# Side-chain substitutions in a minibinder against ribonuclease VapC

This site on bacterial ribonuclease VapC mixes nonpolar side chains with charged and polar ones. A binder must cover the nonpolar surface while leaving the polar groups either solvated or paired. All structures and binding outcomes described here are computational predictions, not measurements.

Target sequence: MYLLDTNIVSYWMRGDSAIIQKIQTFSPSDLSLSTVTLAEIYYGIEKSPTRKKERQLKIERIKSQLEIYPFNESAALKYGSIRASLEKQGQPISERDLQIAAIALANKFCVVTHNVKEFRRITDLKVEDWAQD

Starting minibinder, 84 residues: QSLEERLDLFARNYFRNLMNQDLSAALAGEESAAEIAMQAYGRKITKYLRRRKRRAAAGGSGESEEERRRRRREDPEFLAFLNQ

Co-folded model of the target and the binder:
């Protein structure tokens, strides 16, 4: 079970061939999104000067077949533990990445991201990078 | 081929086709009722398959795959799920 991070969804929406080919090897039942990622995608659509309706349709198609996971109480428990641990290590990560990691740990998901360095600071988190440089 | 395997193949193929479809009709507001209904159907199948995967991961029954497929061919759980 995979939780797709915002940068992976953005590459997908832009038509990145490596991402699309990788995604097509999976059942949609193996893929999920967080509401944190959706909020970032909707923000990017709102501030976009062009192709807003096209981008809205793309994210609606993507989310139509994938499970969407909120930052719920189970994730909030994981969030507190992760944040305290990272602060003790002097290795803070961004608020959005911390929330996504908390959702992934609460559900035992592997995070798919191009921002591997930050997520791998979290000891028990499975992380994969499907993007190509 | 079990019902679950057939539903998985449907969900994979439908998802691939949906992601590769031209957006022109949707941008013009011209998607058919059948296309809209198929998206909802694909979502229900995918949700059913995800629930089955979570149940299998939480604790295997010890049943053979053959016995599990036979029980699911006329699966009232799937039919009840579709009607929700």
């Amino acid at each position: 079970m995979y939780l797709l991070d915002t940068n992976i969804v953005s590459y997908w929406m832009r038509g990145d061939s490596a991402i699309i080919q990788k995604i097509q090897t999976f059942s949609p039942s193996d893929l999920s999104l967080s509401t944190v990622t959706l909020a970032e995608i909707y923000y990017g659509i709102e501030k976009s000067p062009t192709r807003k309706k096209e981008r809205q349709l793309k994210i609606e198609r993507i989310k139509s077949q994938l499970e969407i996971y909120p930052f719920n109480e189970s994730a909030a428990l994981k969030y507190g533990s992760i944040r305290a641990s990272l602060e003790k290590q002097g290795q803070p990560i961004s608020e959005r990445d911390l929330q996504i990691a908390a959702i992934a740990l609460a559900n035992k998901f592997c995070v798919v991201t191009h921002n591997v360095k930050e997520f791998r600071r979290i000891t028990d988190l499975k992380v994969e990078d499907w993007a190509q440089d | 081929q079990s019902l679950e395997e057939r539903l998985d193949l449907f969900a994979r193929n439908y998802f691939r086709n949906l992601m590769n479809q031209d957006l022109s009709a949707a941008l013009a507001g011209e998607e058919s009722a059948a296309e809209i209904a198929m998206q909802a159907y694909g979502r229900k199948i995918t949700k059913y398959l995800r629930r089955r995967k979570r149940r299998a991961a939480a604790g295997g029954s010890g049943e053979s795959e053959e016995e599990r497929r036979r029980r699911r061919r006329e699966d009232p759980e799937f039919l009840a799920f579709l009607n929700q």

The binder's first helix lies against target Trp12, Pro28 and Gln65, its second against target Leu57 and Arg61, and its third along target Ser29, Ser64 and Glu67. Each design modifies, and is compared with, the best one so far, called the working design.

## Tryptophan in place of Ala26, asparagine in place of Gln39

Binder Ala26, in helix 2, touches target Leu57, while Gln39, in helix 3, makes a backbone hydrogen bond to target Gln65. The pair gives a large predicted loss, and the binder cannot be placed reliably. Crowding by the indole is plausible, but neither substitution is tested alone.

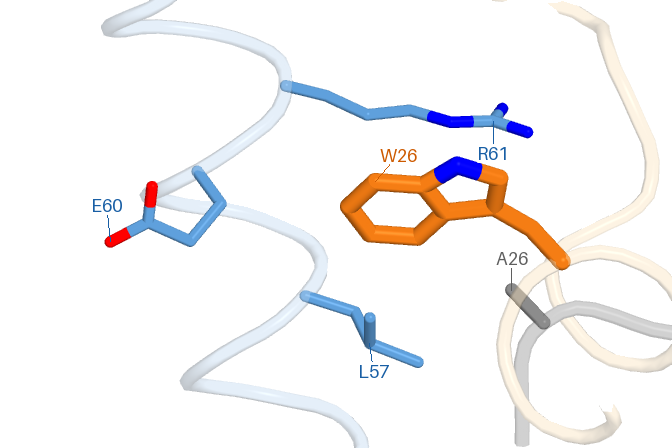
Tryptophan (orange) in place of Ala26 (gray), with target Leu57, Glu60 and Arg61 in blue. In every panel, a dashed line is a polar contact in that particular model; the description keeps to bonds found in a majority of the models.

## Phenylalanine in place of Arg16, valine in place of Leu23

Binder Arg16, in helix 1, hydrogen-bonds to the backbone of target Gln24, and Leu23, in helix 2, rests against target Lys58 and Arg61. These substitutions are expected to hurt. Phenylalanine keeps the Gln24 contact without the bond, and valine meets target Glu54 and Leu57 instead. The shorter side chain may cover this surface less well.

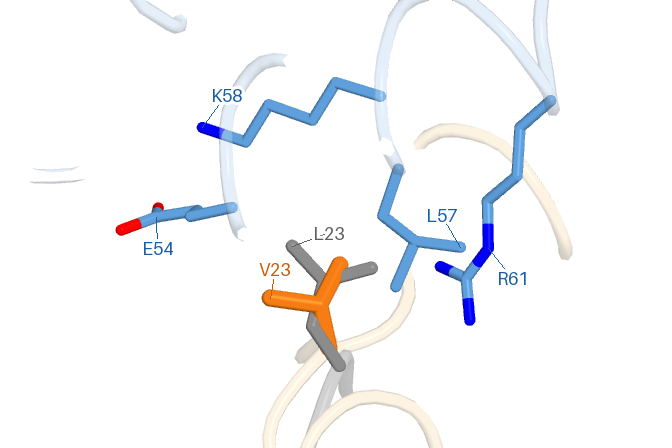
Valine in place of Leu23, with target Glu54, Leu57, Lys58 and Arg61.

## Glutamate in place of Leu18, proline in place of Asp22

Binder Leu18, in helix 1, lies against target Arg61 and Gln65, and its backbone bonds to that arginine, which the binder's loop residue Asp22 only grazes. The design is predicted to be strongly deleterious. No dependable complex emerges, and exchanging a nonpolar contact for a charge is one possible cause.

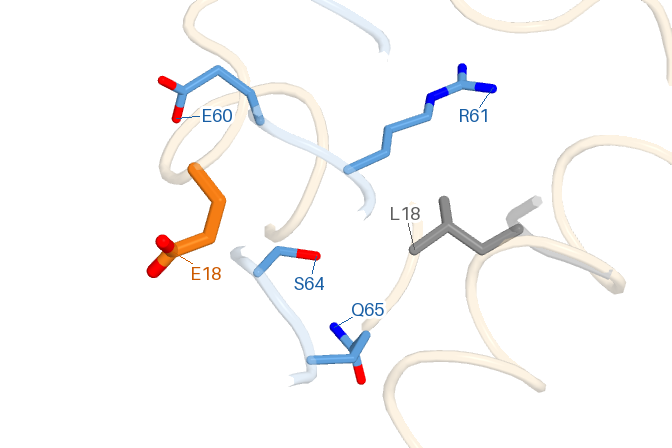
Glutamate in place of Leu18, overlaid on the earlier pose, with target Glu60, Arg61, Ser64 and Gln65.

## Isoleucine in place of Thr46, tryptophan in place of Lys53

In binder helix 3, Thr46 touches target Pro28 and Ser29, while Lys53 hydrogen-bonds to that serine and pairs with target Asp30. A large predicted loss follows, with the binding mode unresolved. Tryptophan cannot form the salt bridge, which may contribute.

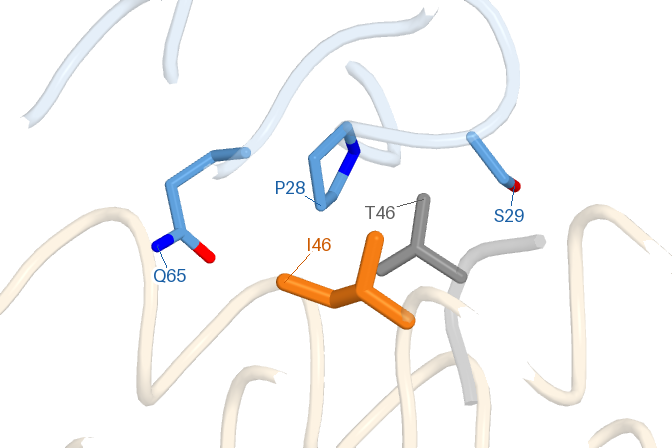
Isoleucine in place of Thr46, with target Pro28, Ser29 and Gln65.

## Aspartate in place of Leu18, glutamine in place of Leu23

Both binder leucines contact target Arg61. Replacing them is predicted to be deleterious. Aspartate forms a salt bridge with Arg61 and a hydrogen bond to target Gln65, and glutamine meets target Leu57. However, binder Met19 leaves target Arg61 and Ile62, and binder Gln21 loses its backbone bond to Arg61. The new polar pairs apparently do not repay the disturbed packing.

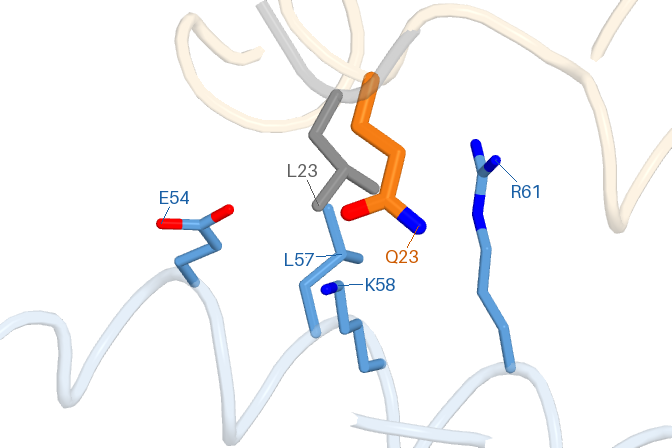
Glutamine in place of Leu23, with target Glu54, Leu57, Lys58 and Arg61.

## Lysine in place of Leu23, histidine in place of Gln39

Binder Leu23 contacts target Lys58 and Arg61, and binder Gln39 bonds to target Gln65. The outcome is a predicted loss, with no trustworthy placement of the binder. A positive charge beside two basic target residues may be unfavorable, though histidine could also contribute.

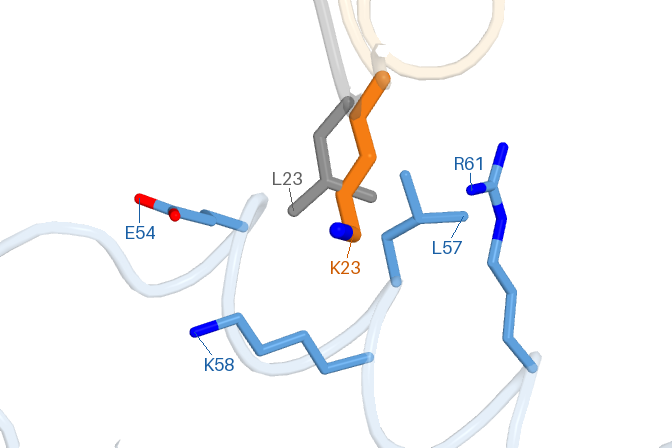
Lysine in place of Leu23, with target Glu54, Leu57, Lys58 and Arg61.

## Lysine in place of Arg12, leucine in place of Met19

In binder helix 1, Arg12 hydrogen-bonds to the backbone of target Thr25, and Met19 fits against target Trp12, Arg61 and Ile62. Though conservative, the pair is expected to hurt. The modelled complex is too uncertain for its contacts to explain why.

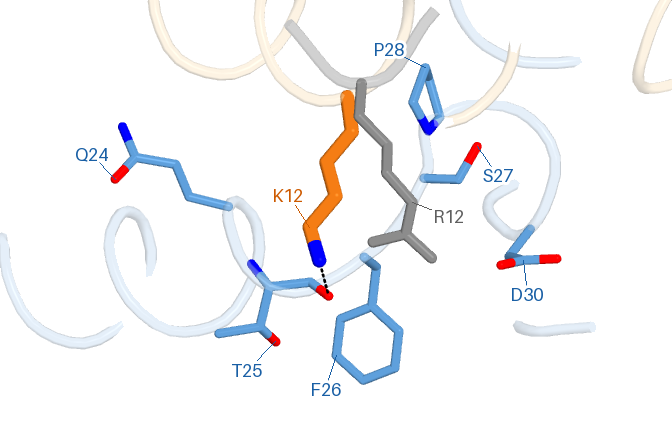
Lysine in place of Arg12, with target Thr25, Phe26, Ser27 and their neighbors.

## Proline in place of Asp22, alanine in place of Gly42

Binder Asp22 has only marginal contact with target Arg61, as does Gly42, in helix 3, with target Gln65. The result is a large predicted gain, and this becomes the working design.

The backbone of Pro22 now hydrogen-bonds to Arg61, while Ala42 remains peripheral. Binder Arg54 reaches target Phe109, although salt bridges to target Arg61 and Glu67 disappear. Proline may stiffen the loop and alanine may stabilize the helix, but their shares cannot be separated. Proline's presence here suggests that glutamate drove the earlier loss when the two were paired.

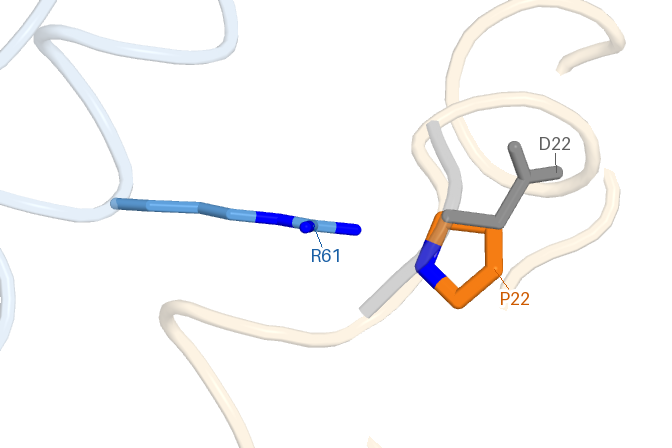
Proline in place of Asp22, with target Arg61.

## Isoleucine in place of Phe15, glutamine in place of Leu23

Binder Phe15, in helix 1, sits among target Trp12, Pro28, Gln65 and Leu66, and binder Leu23 now touches target Glu54, Lys58 and Arg61. The pair is expected to hurt greatly. Isoleucine misses Leu66, while glutamine shifts to target Glu54 and Leu57, bonding to the former's backbone. Poorer filling of the ring's nonpolar site probably compounds the removal of leucine.

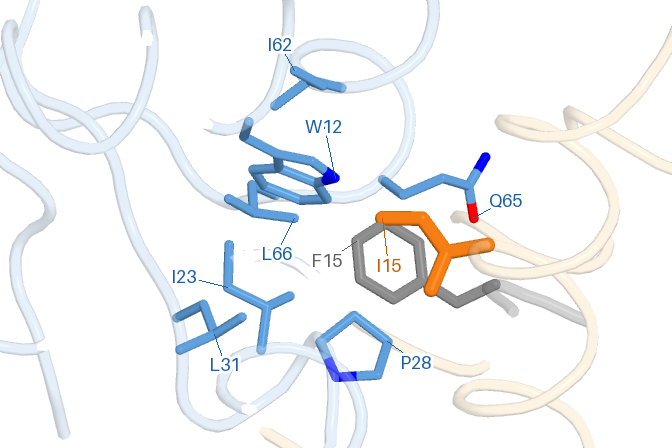
Isoleucine in place of Phe15, with target residues including Trp12, Pro28, Gln65 and Leu66.

## Lysine in place of Gln39, arginine in place of Lys47

In binder helix 3, Gln39 bonds to target Ser64 and Gln65, whereas Lys47 scarcely reaches target Glu67. The design is predicted to be beneficial, and both substitutions join the working design.

Arg47 forms a salt bridge with Glu67. Lys39 gives up the hydrogen bond to Ser64 but still touches it and keeps the backbone bond to Gln65. Arginine's longer reach is a plausible explanation, although it is not tested separately.

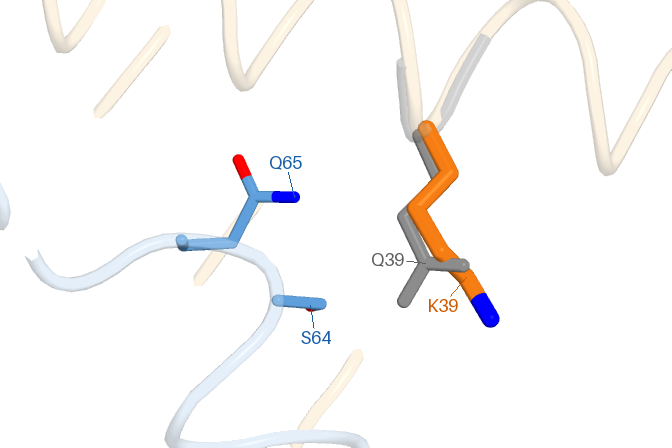
Lysine in place of Gln39, with target Ser64 and Gln65.

## Asparagine in place of Arg43, phenylalanine in place of Arg54

Binder Arg43, in helix 3, hydrogen-bonds with target Ser64 and Gln65. Farther along, Arg54 bonds to target Tyr69 and Asn107 and lies against target Met1 and Phe109. Exchanging both brings a predicted loss. Asparagine hardly reaches the target, and phenylalanine keeps only the packing, suggesting that the arginines' hydrogen bonds matter.

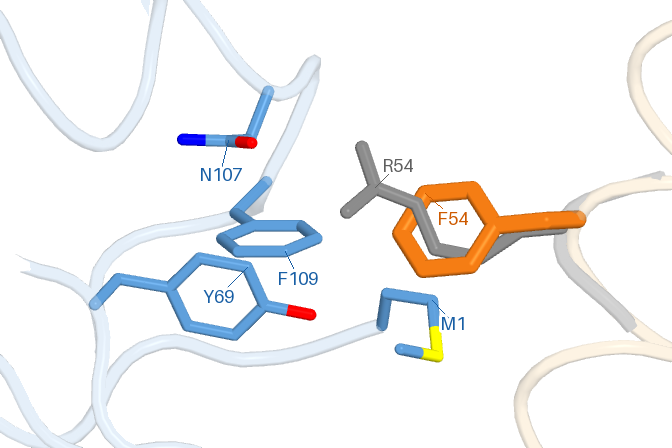
Phenylalanine in place of Arg54, with target Met1, Tyr69, Asn107 and Phe109.

## Methionine in place of Gln1, valine in place of Ile45

Neither the binder's N-terminal Gln1 nor Ile45, in helix 3, contacts the target consistently. The pair is predicted to be neutral and is not kept. Both new residues also stay off the interface, which probably explains the tolerance.

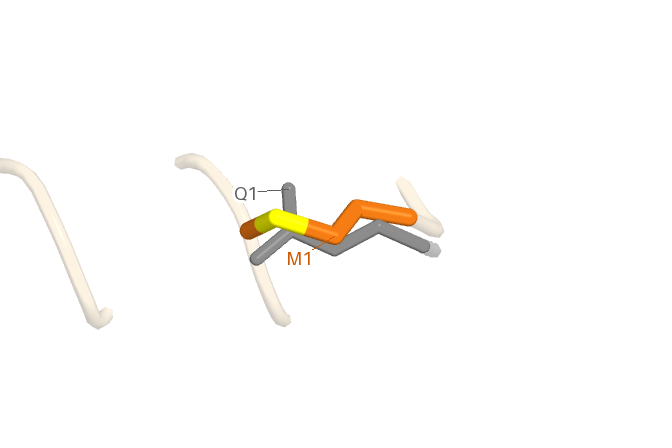
Methionine in place of Gln1, with no target residue near enough to show.

## Isoleucine in place of Arg16, valine in place of Ile45

In the working design, binder Arg16 only brushes target Gln24, and Ile45 has no lasting target partner. Little change in binding is expected, and the working design stands. Isoleucine settles against Gln24, a contact that seems to add little.

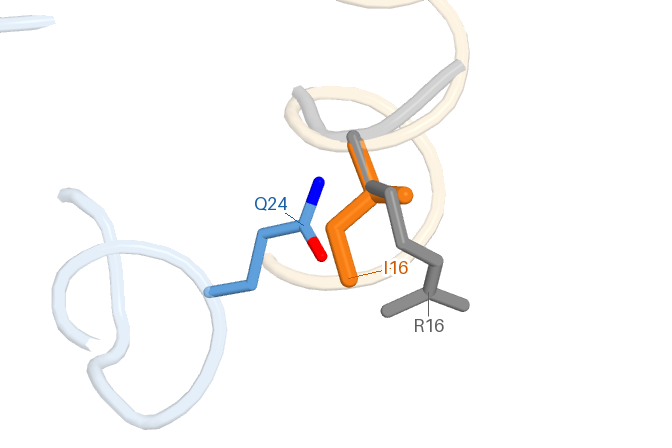
Isoleucine in place of Arg16, with target Gln24.

## Phenylalanine in place of Leu18, arginine in place of Ala42

Binder Leu18 rests against target Arg61, and binder Ala42 skims target Gln65. The predicted loss is large, and the binder's position becomes uncertain. Both replacements are bulkier, so either may crowd the interface.

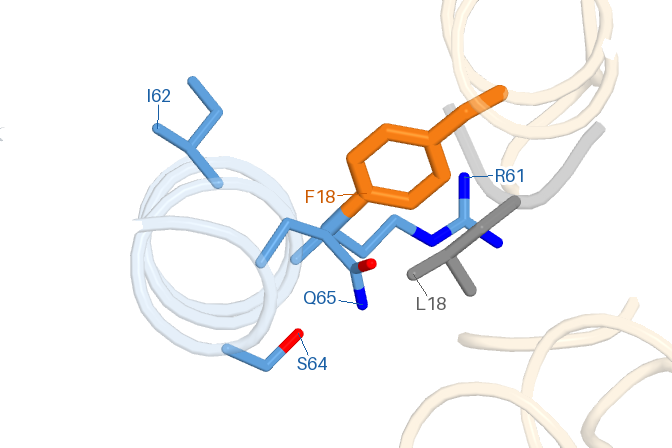
Phenylalanine in place of Leu18, with target Arg61, Ile62, Ser64 and Gln65.

## Isoleucine in place of Arg16, arginine in place of Asn83

Binder Arg16 lies at the edge of target Gln24, while Asn83, in helix 5, makes no persistent target contact. This design is predicted to be neutral and is not carried forward. Isoleucine again touches Gln24, consistent with a permissive position at the rim.

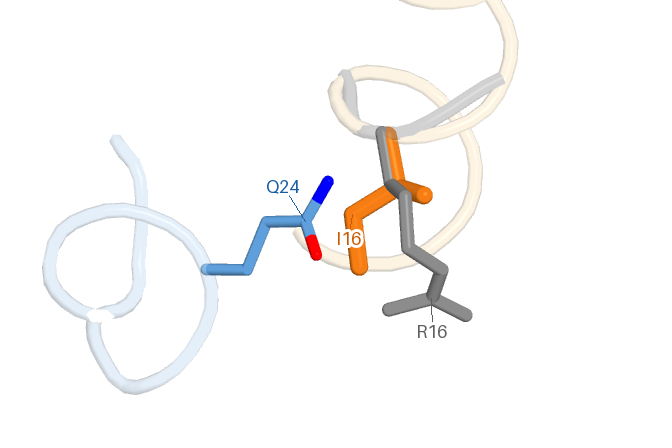
Isoleucine in place of Arg16, beside target Gln24.

## Arginine in place of Tyr14, aspartate in place of Leu27

Binder Tyr14, in helix 1, touches target Gln65, and Leu27, in helix 2, covers target Lys53, Glu54 and Leu57. The substitutions are expected to hurt. Arg14 finds no steady target partner. Asp27 forms a salt bridge with target Arg61, but binder Leu18 and Met19 lose their packing against that arginine. Again, an ion pair seems a poor exchange for nonpolar contact.

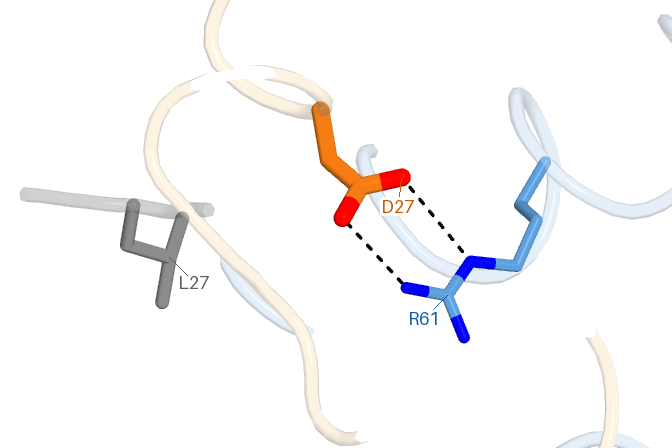
Aspartate in place of Leu27, with target Arg61 and the earlier binder overlaid on the new pose.

## The final design and what the site favors

The best design carries proline in place of Asp22, lysine in place of Gln39, alanine in place of Gly42 and arginine in place of Lys47. It shows a large predicted gain over the start, with a confidently modelled interface.

Final sequence: QSLEERLDLFARNYFRNLMNQPLSAALAGEESAAEIAMKAYARKITRYLRRRKRRAAAGGSGESEEERRRRRREDPEFLAFLNQ

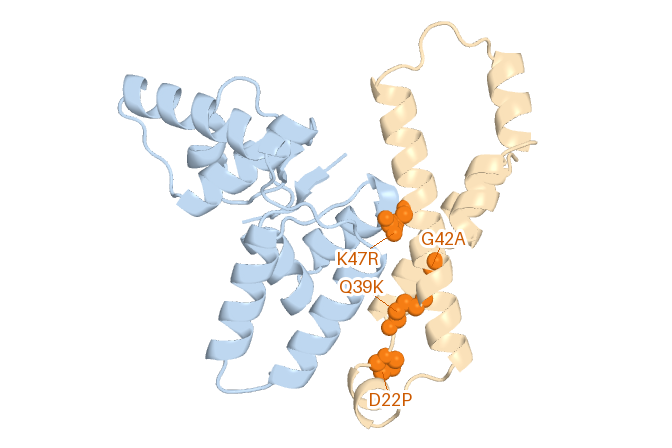
The final complex, with the target pale blue, the binder pale orange and the substituted side chains as orange spheres.

The predictions favor a nonpolar face on binder helices 1 and 2. Aromatic Phe15 and flexible Met19 cover target Trp12 and Ile62, while binder leucines 18, 23 and 27 cover target Leu57 and the hydrocarbon stems of nearby charged residues. Binder Pro22 and Ala42 are favored together, possibly for holding the fold in shape.

On helix 3, the predictions favor long basic side chains. Binder Arg47 and Lys53 pair with target Glu67 and Asp30, respectively. Binder Lys39 and Arg43 engage target Ser64 and Gln65, and binder Arg50 and Arg54 hydrogen-bond to target Tyr69. Binder positions 1, 16, 45 and 83 appear more tolerant.

Because substitutions come in pairs, cautions about single positions remain inferences. The predictions disfavor polar or charged replacements for the three leucines, even when a salt bridge forms. They also disfavor removing the ring at binder position 15, adding large side chains at 18, 26 or 42, and giving up the basic residues at 43, 53 or 54.